# An antibody Fv against a barstar domain-containing protein

A tryptophan on a short helix is the landmark of this site, with an asparagine in the loop just before it and an arginine one turn further on. The target is a barstar (barnase inhibitor) domain-containing protein, and the binder is an antibody Fv.

Target sequence: MTELRVDLRGRRIETMKDFWDALDEPCGLPGWFGRNLDAWSDTIDTRGISEVIDSHDTLVIHVDARGLFAGNGWEARLLAETFDGDVNRLCVHPVA

Starting design: VH: EVQLVESGGGLVQPGGSLRLSCAASGFTFENNLMNWVRQAPGKGLEWVGQIYSLDGQITTHYAESVKGRFTISRDDSKNSLYLQMNSLKTEDTAVYYCARLYYDNDDPRAYWGQGTTVTVSS VL: DIVMTQTPLSLSVTPGQPASISCKSSQSIVFWTEYTLLNWVLQKPGQSPQRLIYELSIRDSGVPDRFSGSGSGTDFTLKISRVEAEDVGVYYCMQDLRLVTFGQGTKLEIK

Predicted complex (target, then binder):
């Protein structure tokens, strides 16, 4: 079993745009990636879009509980829905 | 002062159509996540669906009971939310509310409209 | 779908006495590490719904402190320490973690 670990702790992620920017390289997202929640769900659940993600059994993304992830705003909640908590996980780490 | 004002309700026969409108003011409506909620006579609240714009893309979700028959749309330039209801059934009889339910980091408050009544009967 | 189940469905309370309403979710409604996305909504007779409490225990602005929300796991409670005549209406618990679902409602009456 192989895990793609994407550690974004220490990064400044204030918006969904910042989140997509941070994932480009570590997730091997193609230049035509749609940069929206539907495209992300297709990428991590349906697969067939990122060779990097597809070459691993699971995906874990680590972020700090700040910026976009500081509260429970509706954007972050919708993003969290794309993760199943088993195969694809988003780990939000407290920051003090 | 925040206002959500629904309109367009009325009496319609089964199989008919209606379009509801919701005019928003007093908060940032553009792109924000908005919901339709309904309440049949003497019954509880039932979520109908939601719409938001994120990353330049408009997304909608619907309750299974209305999927395929109802369409939610918006016009951000008019601060307006719409519900197109087709193939109406008697069980769609309800007061329909537009609402902002989800927490927003800039404004955590929830807002509900006054409601508009839809009656589907022969 | 996350199902929200309220008990009791009806409650009659003498003015000045406490009231308690239970709500259970069919699965966890915790967002990230610490946000329990449980809301309480009141619909007074002839009025639109209004939110009283969000994130389990945070009162909305203007909501009297006699209202309090609490819970753990999937079990949640709304308490009114001292019921007043203006508290009459139907109380709904609502989750907004995955879309939105409401409990069946609890009708509060003065007796």
């Amino acid at each position: 079993m192989t895990e793609l670990r994407v550690d974004l702790r220490g990064r400044r992620i204030e918006t969904m745009k910042d989140f997509w920017d941070a994932l480009d390289e570590p997730c091997g997202l193609p230049g035509w990636f749609g940069r929206n929640l539907d495209a992300w769900s297709d990428t991590i659940d349906t697969r067939g879009i990122s060779e990097v993600i597809d070459s691993h059994d699971t995906l874990v993304i680590h972020v700090d509980a700040r910026g976009l992830f500081a509260g429970n705003g509706w954007e972050a909640r919708l993003l969290a829905e794309t993760f199943d908590g088993d195969v694809n996980r988003l780990c939000v780490h407290p920051v003090a | 002062e925040v206002q959500l004002v629904e309109s367009g309700g009325g009496l319609v026969q089964p199989g008919g159509s209606l379009r509801l409108s919701c005019a928003a003011s007093g908060f940032t409506f553009e792109n924000n996540l908005m919901n339709w909620v309904r309440q049949a006579p003497g019954k509880g609240l039932e979520w109908v669906g939601q719409i938001y714009s994120l990353d330049g893309q408009i997304t909608t979700h619907y309750a299974e009971s209305v999927k395929g028959r109802f369409t939610i749309s918006r016009d951000d330039s008019k601060n307006s939310l719409y519900l197109q209801m087709n193939s109406l059934k008697t069980e769609d009889t309800a007061v329909y509310y537009c609402a902002r339910l989800y927490y927003d980091n800039d404004d955590p408050r929830a807002y509900w409209g006054q409601g508009t009544t839809v009656t589907v009967s022969s | 779908d996350i199902v929200m189940t309220q008990t009791p469905l009806s409650l009659s309370v003498t003015p000045g006495q406490p009231a308690s309403i239970s709500c259970k979710s069919s699965q966890s409604i915790v967002f990230w590490t610490e946000y329990t996305l449980l809301n309480w909504v009141l619909q007074k007779p002839g009025q639109s719904p209004q939110r009283l409490i969000y994130e389990l225990s945070i009162r909305d602005s203007g909501v009297p402190d006699r209202f309090s929300g609490s819970g753990s796991g999937t079990d949640f409670t709304l308490k009114i320490s001292r019921v007043e005549a203006e508290d009459v209406g139907v109380y709904y618990c609502m989750q907004d973690l995955r879309l939105v679902t409401f409990g069946q409602g609890t009708k509060l009456e003065i007796k």

All structures here are predicted, and each outcome comes from comparing modelled interfaces rather than from measurement. Binder residues carry H: or L: for the heavy or light chain, target residues have no prefix, and numbering is sequential along each chain.

At the start, H:L33, H:Y52 and H:Y102 surround W74, while CDR-H2 reaches across to M16, W20 and residues R35 to L37. The light chain covers N72 and pairs L:D96 with R77. This design is the first baseline, and each variant is made from the current baseline and compared with it.

## The heavy chain around W74 and W20

H:L33H ranks worse and is dropped. The leucine lies against W74, whereas the histidine variant has no reliable pose. A polar ring may be a poorer neighbour for the indole than an aliphatic side chain.

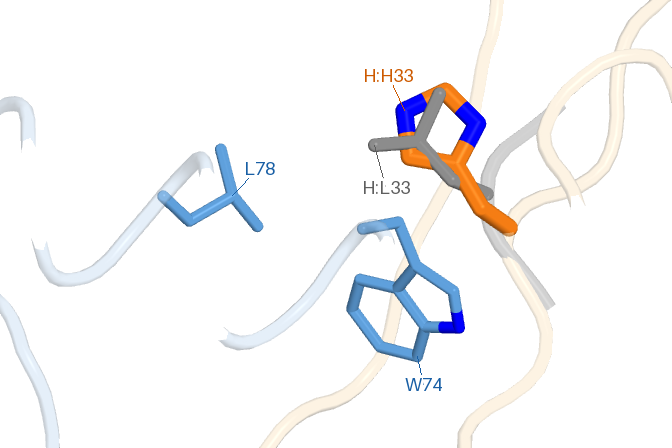
H:L33H beside W74 and L78, with the old side chain gray, the new one orange and target residues blue. These views use one predicted model apiece and draw its polar contacts as dashes; the discussion ignores those that don't recur across predictions.

With H:D55N and H:Y103T, computed binding goes down, so the baseline stays. H:D55 hydrogen-bonds to W20 and rests against R35 and N36, and H:Y103 contacts N72. Removing a negative charge near an arginine could be costly, but the new pose is uncertain and the two mutations cannot be separated.

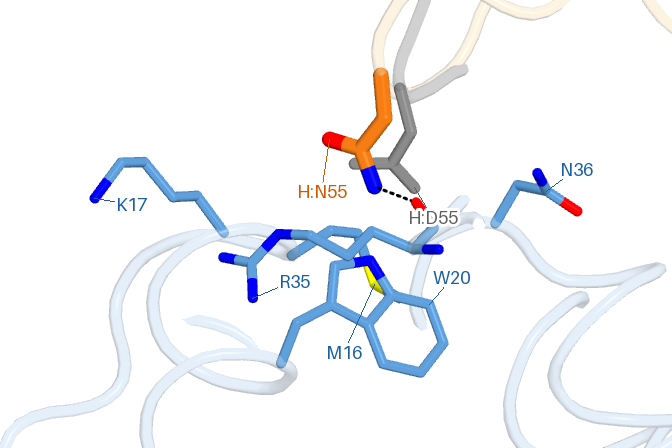
H:D55N with M16, K17, W20, R35 and N36.

The pair H:F29L and H:N31D ranks better and becomes the baseline. H:29 has no persistent target contact in either form, and H:31 only grazes W74 before and after. Nearby, H:L54 gains packing against W74 while H:N32 loses its hydrogen bond to it. These contacts do not clearly explain the gain.

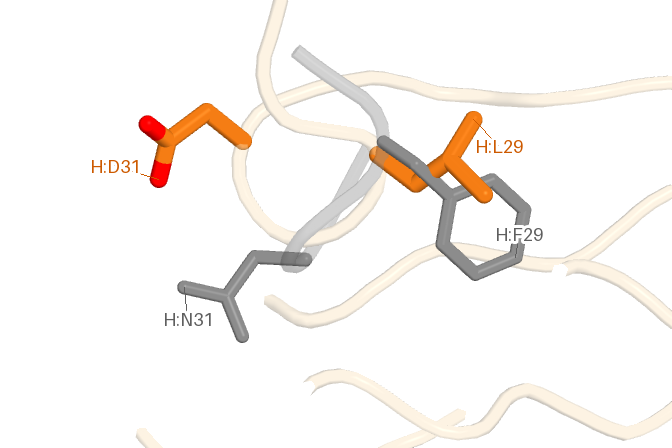
H:N31D and H:F29L, with no target residue close enough to be drawn.

## CDR-L1, CDR-H3 and the N72 loop

Combining H:N32F with L:Y35E is computed to be strongly unfavorable, and neither is kept. The phenylalanine skims W74 much as the asparagine does, while the glutamate gives up the tyrosine's packing against G71 and N72. That lost surface is a plausible cause, though this variant does not isolate it.

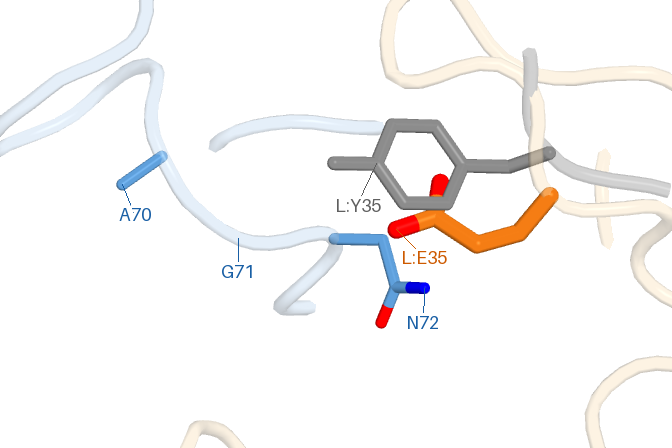
L:Y35E beside A70, G71 and N72.

The variant carrying H:N105K and L:W32Q is predicted to bind more tightly, and both mutations carry forward. H:N105 by now only brushes G67, G71 and G73, whereas the longer lysine settles against G67 and L68. The glutamine keeps the tryptophan's contact with V92 but loses F69 and A76. H:Y103 also moves its hydrogen bond from N72 to the G71 backbone. A closer fit to this loop may underlie the gain, but either mutation could be responsible.

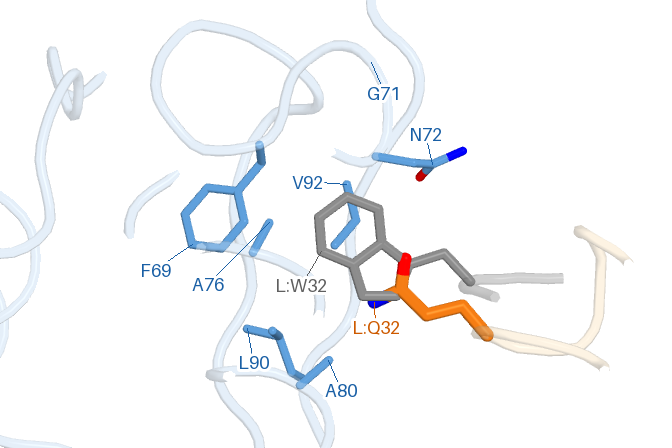
L:W32Q with surrounding target residues, including F69, A76, L90 and V92.

H:S53N with L:F31I ranks far worse, leaving the baseline in place. H:53 remains at the fringe of W74. The phenylalanine spans N72, R77 and A80, but isoleucine scarcely reaches N72 and A80, suggesting that a flat ring covers this surface better. H:D55 also loses its packing against W20, R35 and N36, so the effects extend across the interface.

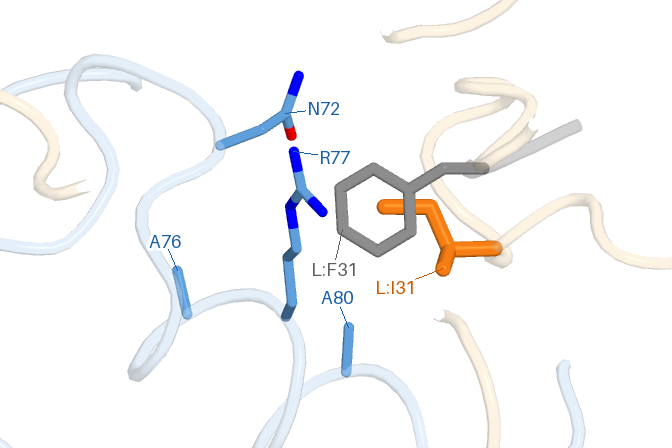
L:F31I with N72, A76, R77 and A80.

Computed binding goes down sharply with H:L33F and L:Y35N, and the pair is discarded. The original residues contact W74 and N72 respectively, and the variant cannot be placed with confidence. Phenylalanine is hydrophobic, so if H:33 contributes here as it does with histidine, shape may matter as well as polarity.

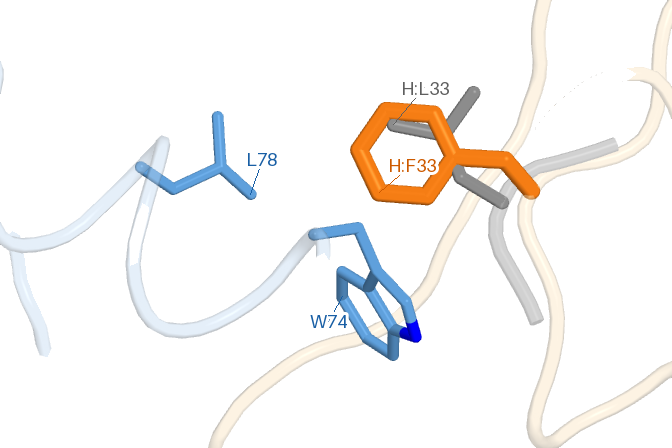
H:L33F next to W74 and L78.

H:Y103P, on its own, is expected to give a stronger binder and joins the baseline. The tyrosine lies along G71 and N72 and hydrogen-bonds to the G71 backbone. Proline instead sits against R77 and makes a main-chain hydrogen bond with the backbone of W74. Since proline has no amide hydrogen, its carbonyl must be the acceptor. H:K105 meanwhile lets go of G67 and gains a salt bridge with E75. The ring probably restrains CDR-H3 in a shape that suits the start of the helix.

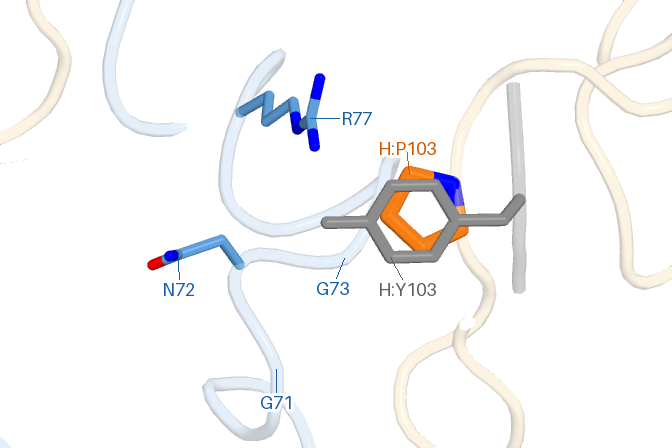
H:Y103P with G71, N72, G73 and R77.

L:Y35F leaves computed binding about level, and tyrosine is retained. Both rings lie against N72, so the hydroxyl appears to add little.

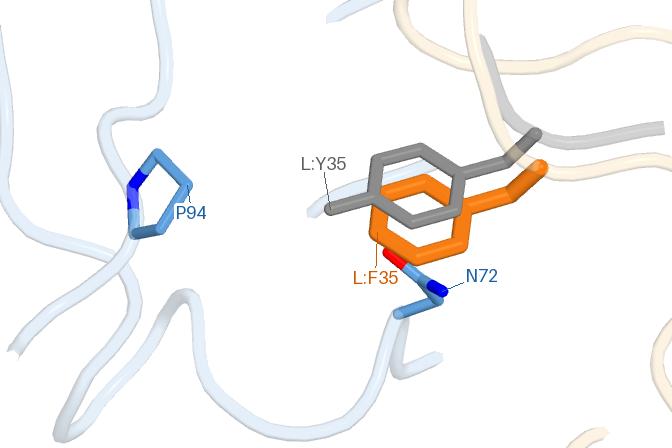
L:Y35F near N72 and P94.

## The W74 helix and its flanks

Together, H:L33Y and H:L54M are predicted to make the Fv bind much more weakly, and they are set aside. Both leucines touch W74, and H:L54 also fits against M16, L37 and E75. No dependable pose emerges. The result agrees with a dislike of rings at H:33, although the more flexible methionine may share the blame.

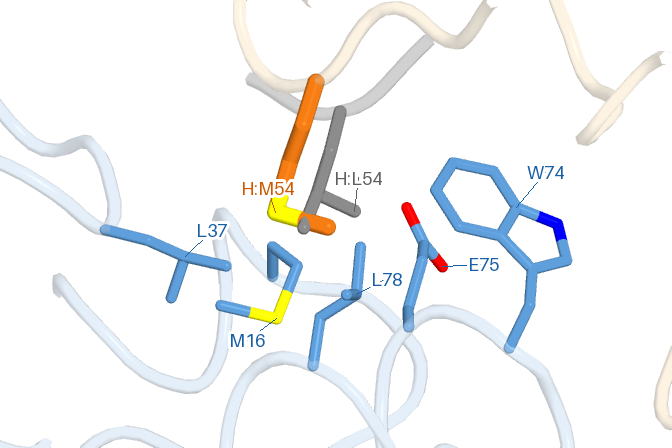
H:L54M among M16, L37, W74, E75 and L78.

H:Y52L plus L:D96E ranks far worse and is not adopted. The tyrosine covers W74 and L78, and L:D96 holds R77 through a salt bridge and a backbone hydrogen bond. Leucine offers less surface, and glutamate carries the same charge one carbon further out. Either could matter, but the modelled complex is too uncertain to say.

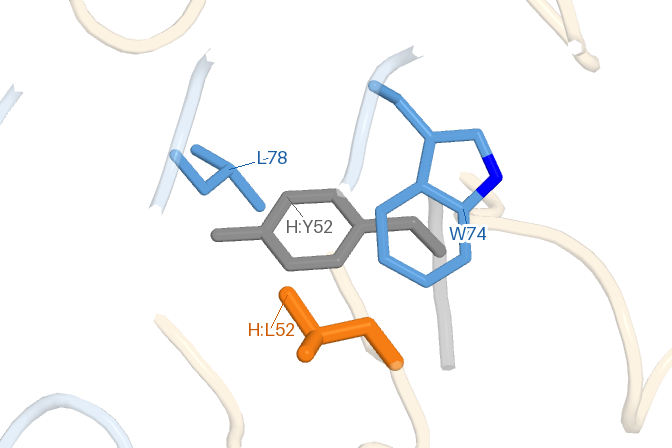
H:Y52L beside W74 and L78.

Introducing H:P103I and H:K105L sends computed binding steeply down, so proline and lysine stay. Isoleucine preserves the main-chain hydrogen bond with W74 but loses R77. Leucine contacts L68, G71 and G73 but cannot form the salt bridge with E75. A backbone hydrogen bond that H:D31 makes to W74 in the baseline also disappears. Hydrophobic contact with the loop seems insufficient to offset these losses.

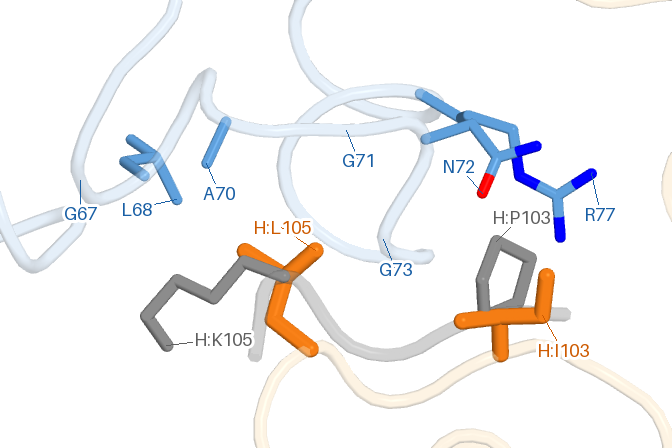
H:K105L and H:P103I with G67, L68, A70 to G73, and R77.

## The polar rim from E14 to E81

The H:S53D and L:E55L variant is expected to be a much weaker binder and is rejected. Leucine still touches N72 but cannot replace the glutamate's hydrogen bond. The aspartate brings a charge close to H:D55 while barely reaching W74, and CDR-H2 loses packing against W20, R35 and N36. Both variants that enlarge H:S53 loosen this patch, hinting that the small serine supports the loop, though each has a second mutation.

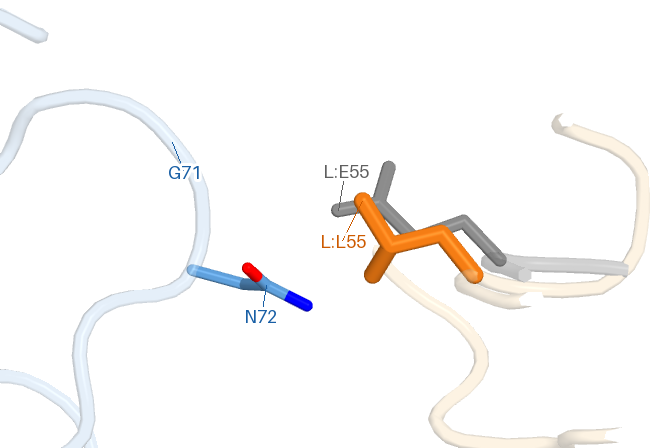
L:E55L beside G71 and N72.

H:K105R with L:Y35Q is computed to be unfavorable, and the baseline holds. Arginine hydrogen-bonds to the backbones of E14 and G67 instead of pairing with E75, so keeping the charge does not guarantee keeping the salt bridge. The glutamine hardly reaches N72. Elsewhere, L:E55 gains a salt bridge with R77, but H:Y102 loses its packing there.

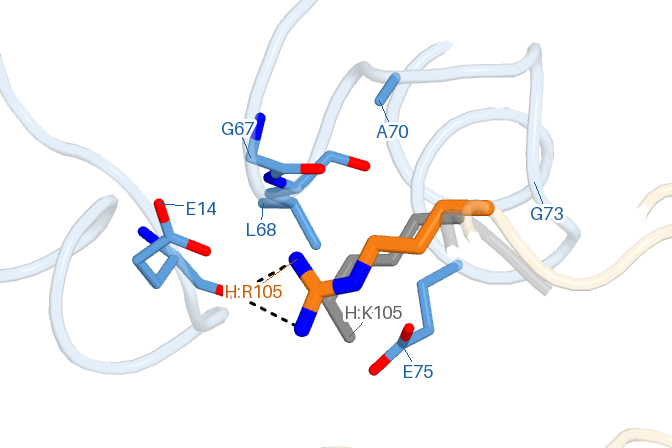
H:K105R with E14, G67, L68, A70, G73 and E75.

With L:E55T and L:L97R, the design ranks worse, and neither mutation goes forward. Threonine maintains a hydrogen bond to N72, and arginine turns a glancing contact with E81 into a salt bridge, so the local contacts do not explain the drop. The cost may lie in the heavy chain, where H:D31 loses its bond to W74 and H:P103 leaves R77.

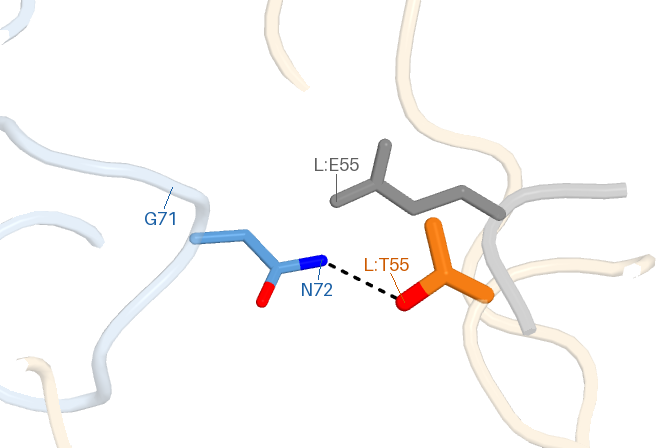
L:E55T beside G71 and N72.

The single mutant H:Y52R is predicted to bind far more weakly and is dropped. Arginine keeps contact with L78 and forms a salt bridge with E81, but abandons W74. H:D31 also loses its bond to W74, and H:D55 its packing against W20 and R35. Aromatic contact with the indole appears to be worth more than the new ion pair.

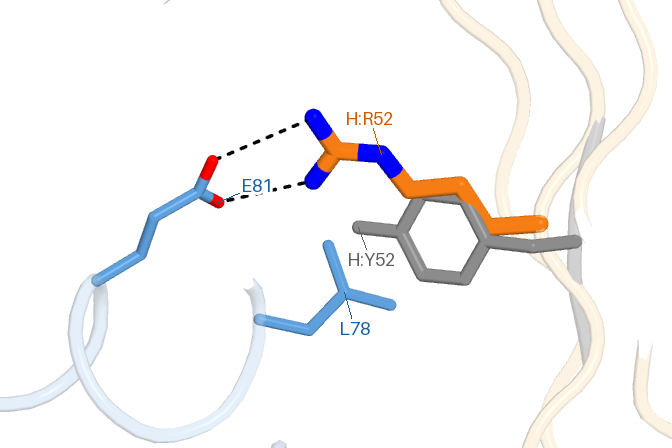
H:Y52R with L78 and E81, showing the old binder laid onto the new pose.

## The interface as a whole

The best design carries H:F29L, H:N31D, H:Y103P, H:N105K and L:W32Q. It ranks far better than the start, and its interface is predicted with confidence.

Final design: VH: EVQLVESGGGLVQPGGSLRLSCAASGFTLEDNLMNWVRQAPGKGLEWVGQIYSLDGQITTHYAESVKGRFTISRDDSKNSLYLQMNSLKTEDTAVYYCARLYPDKDDPRAYWGQGTTVTVSS VL: DIVMTQTPLSLSVTPGQPASISCKSSQSIVFQTEYTLLNWVLQKPGQSPQRLIYELSIRDSGVPDRFSGSGSGTDFTLKISRVEAEDVGVYYCMQDLRLVTFGQGTKLEIK

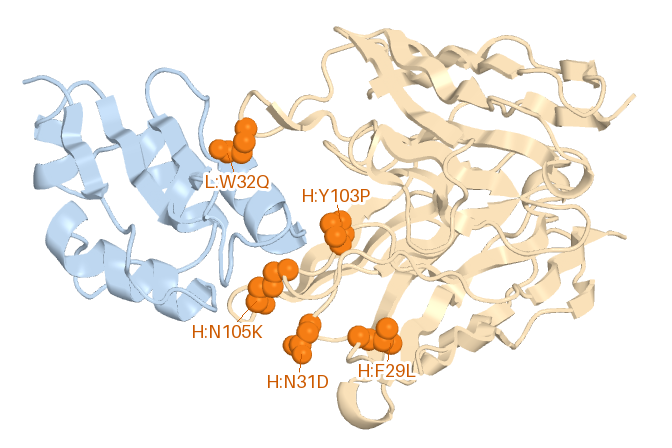
The whole final complex, with the target pale blue, the binder pale orange and side chains that differ from the start as orange spheres.

The predictions favor a binder that encloses W74 with leucines at H:33 and H:54 and tyrosines at H:52 and H:102, while H:D55 holds the neighbouring W20 patch. In CDR-H3 they favor proline at H:103, accompanied by a lysine at H:105 that reaches E75. In the light chain, the preferred arrangement has aromatic rings at L:31 and L:35, a hydrogen-bonding glutamate at L:55 for N72, and aspartate at L:96 for R77, although most of that evidence comes from paired mutations.

The clearest things to avoid are histidine at H:33 and arginine at H:52. The paired variants also caution against other rings at H:33, larger residues at H:53 and non-aromatic polar residues at L:35. An added salt bridge brings no predicted gain in these variants when contacts with W74 or R77 are lost along the way.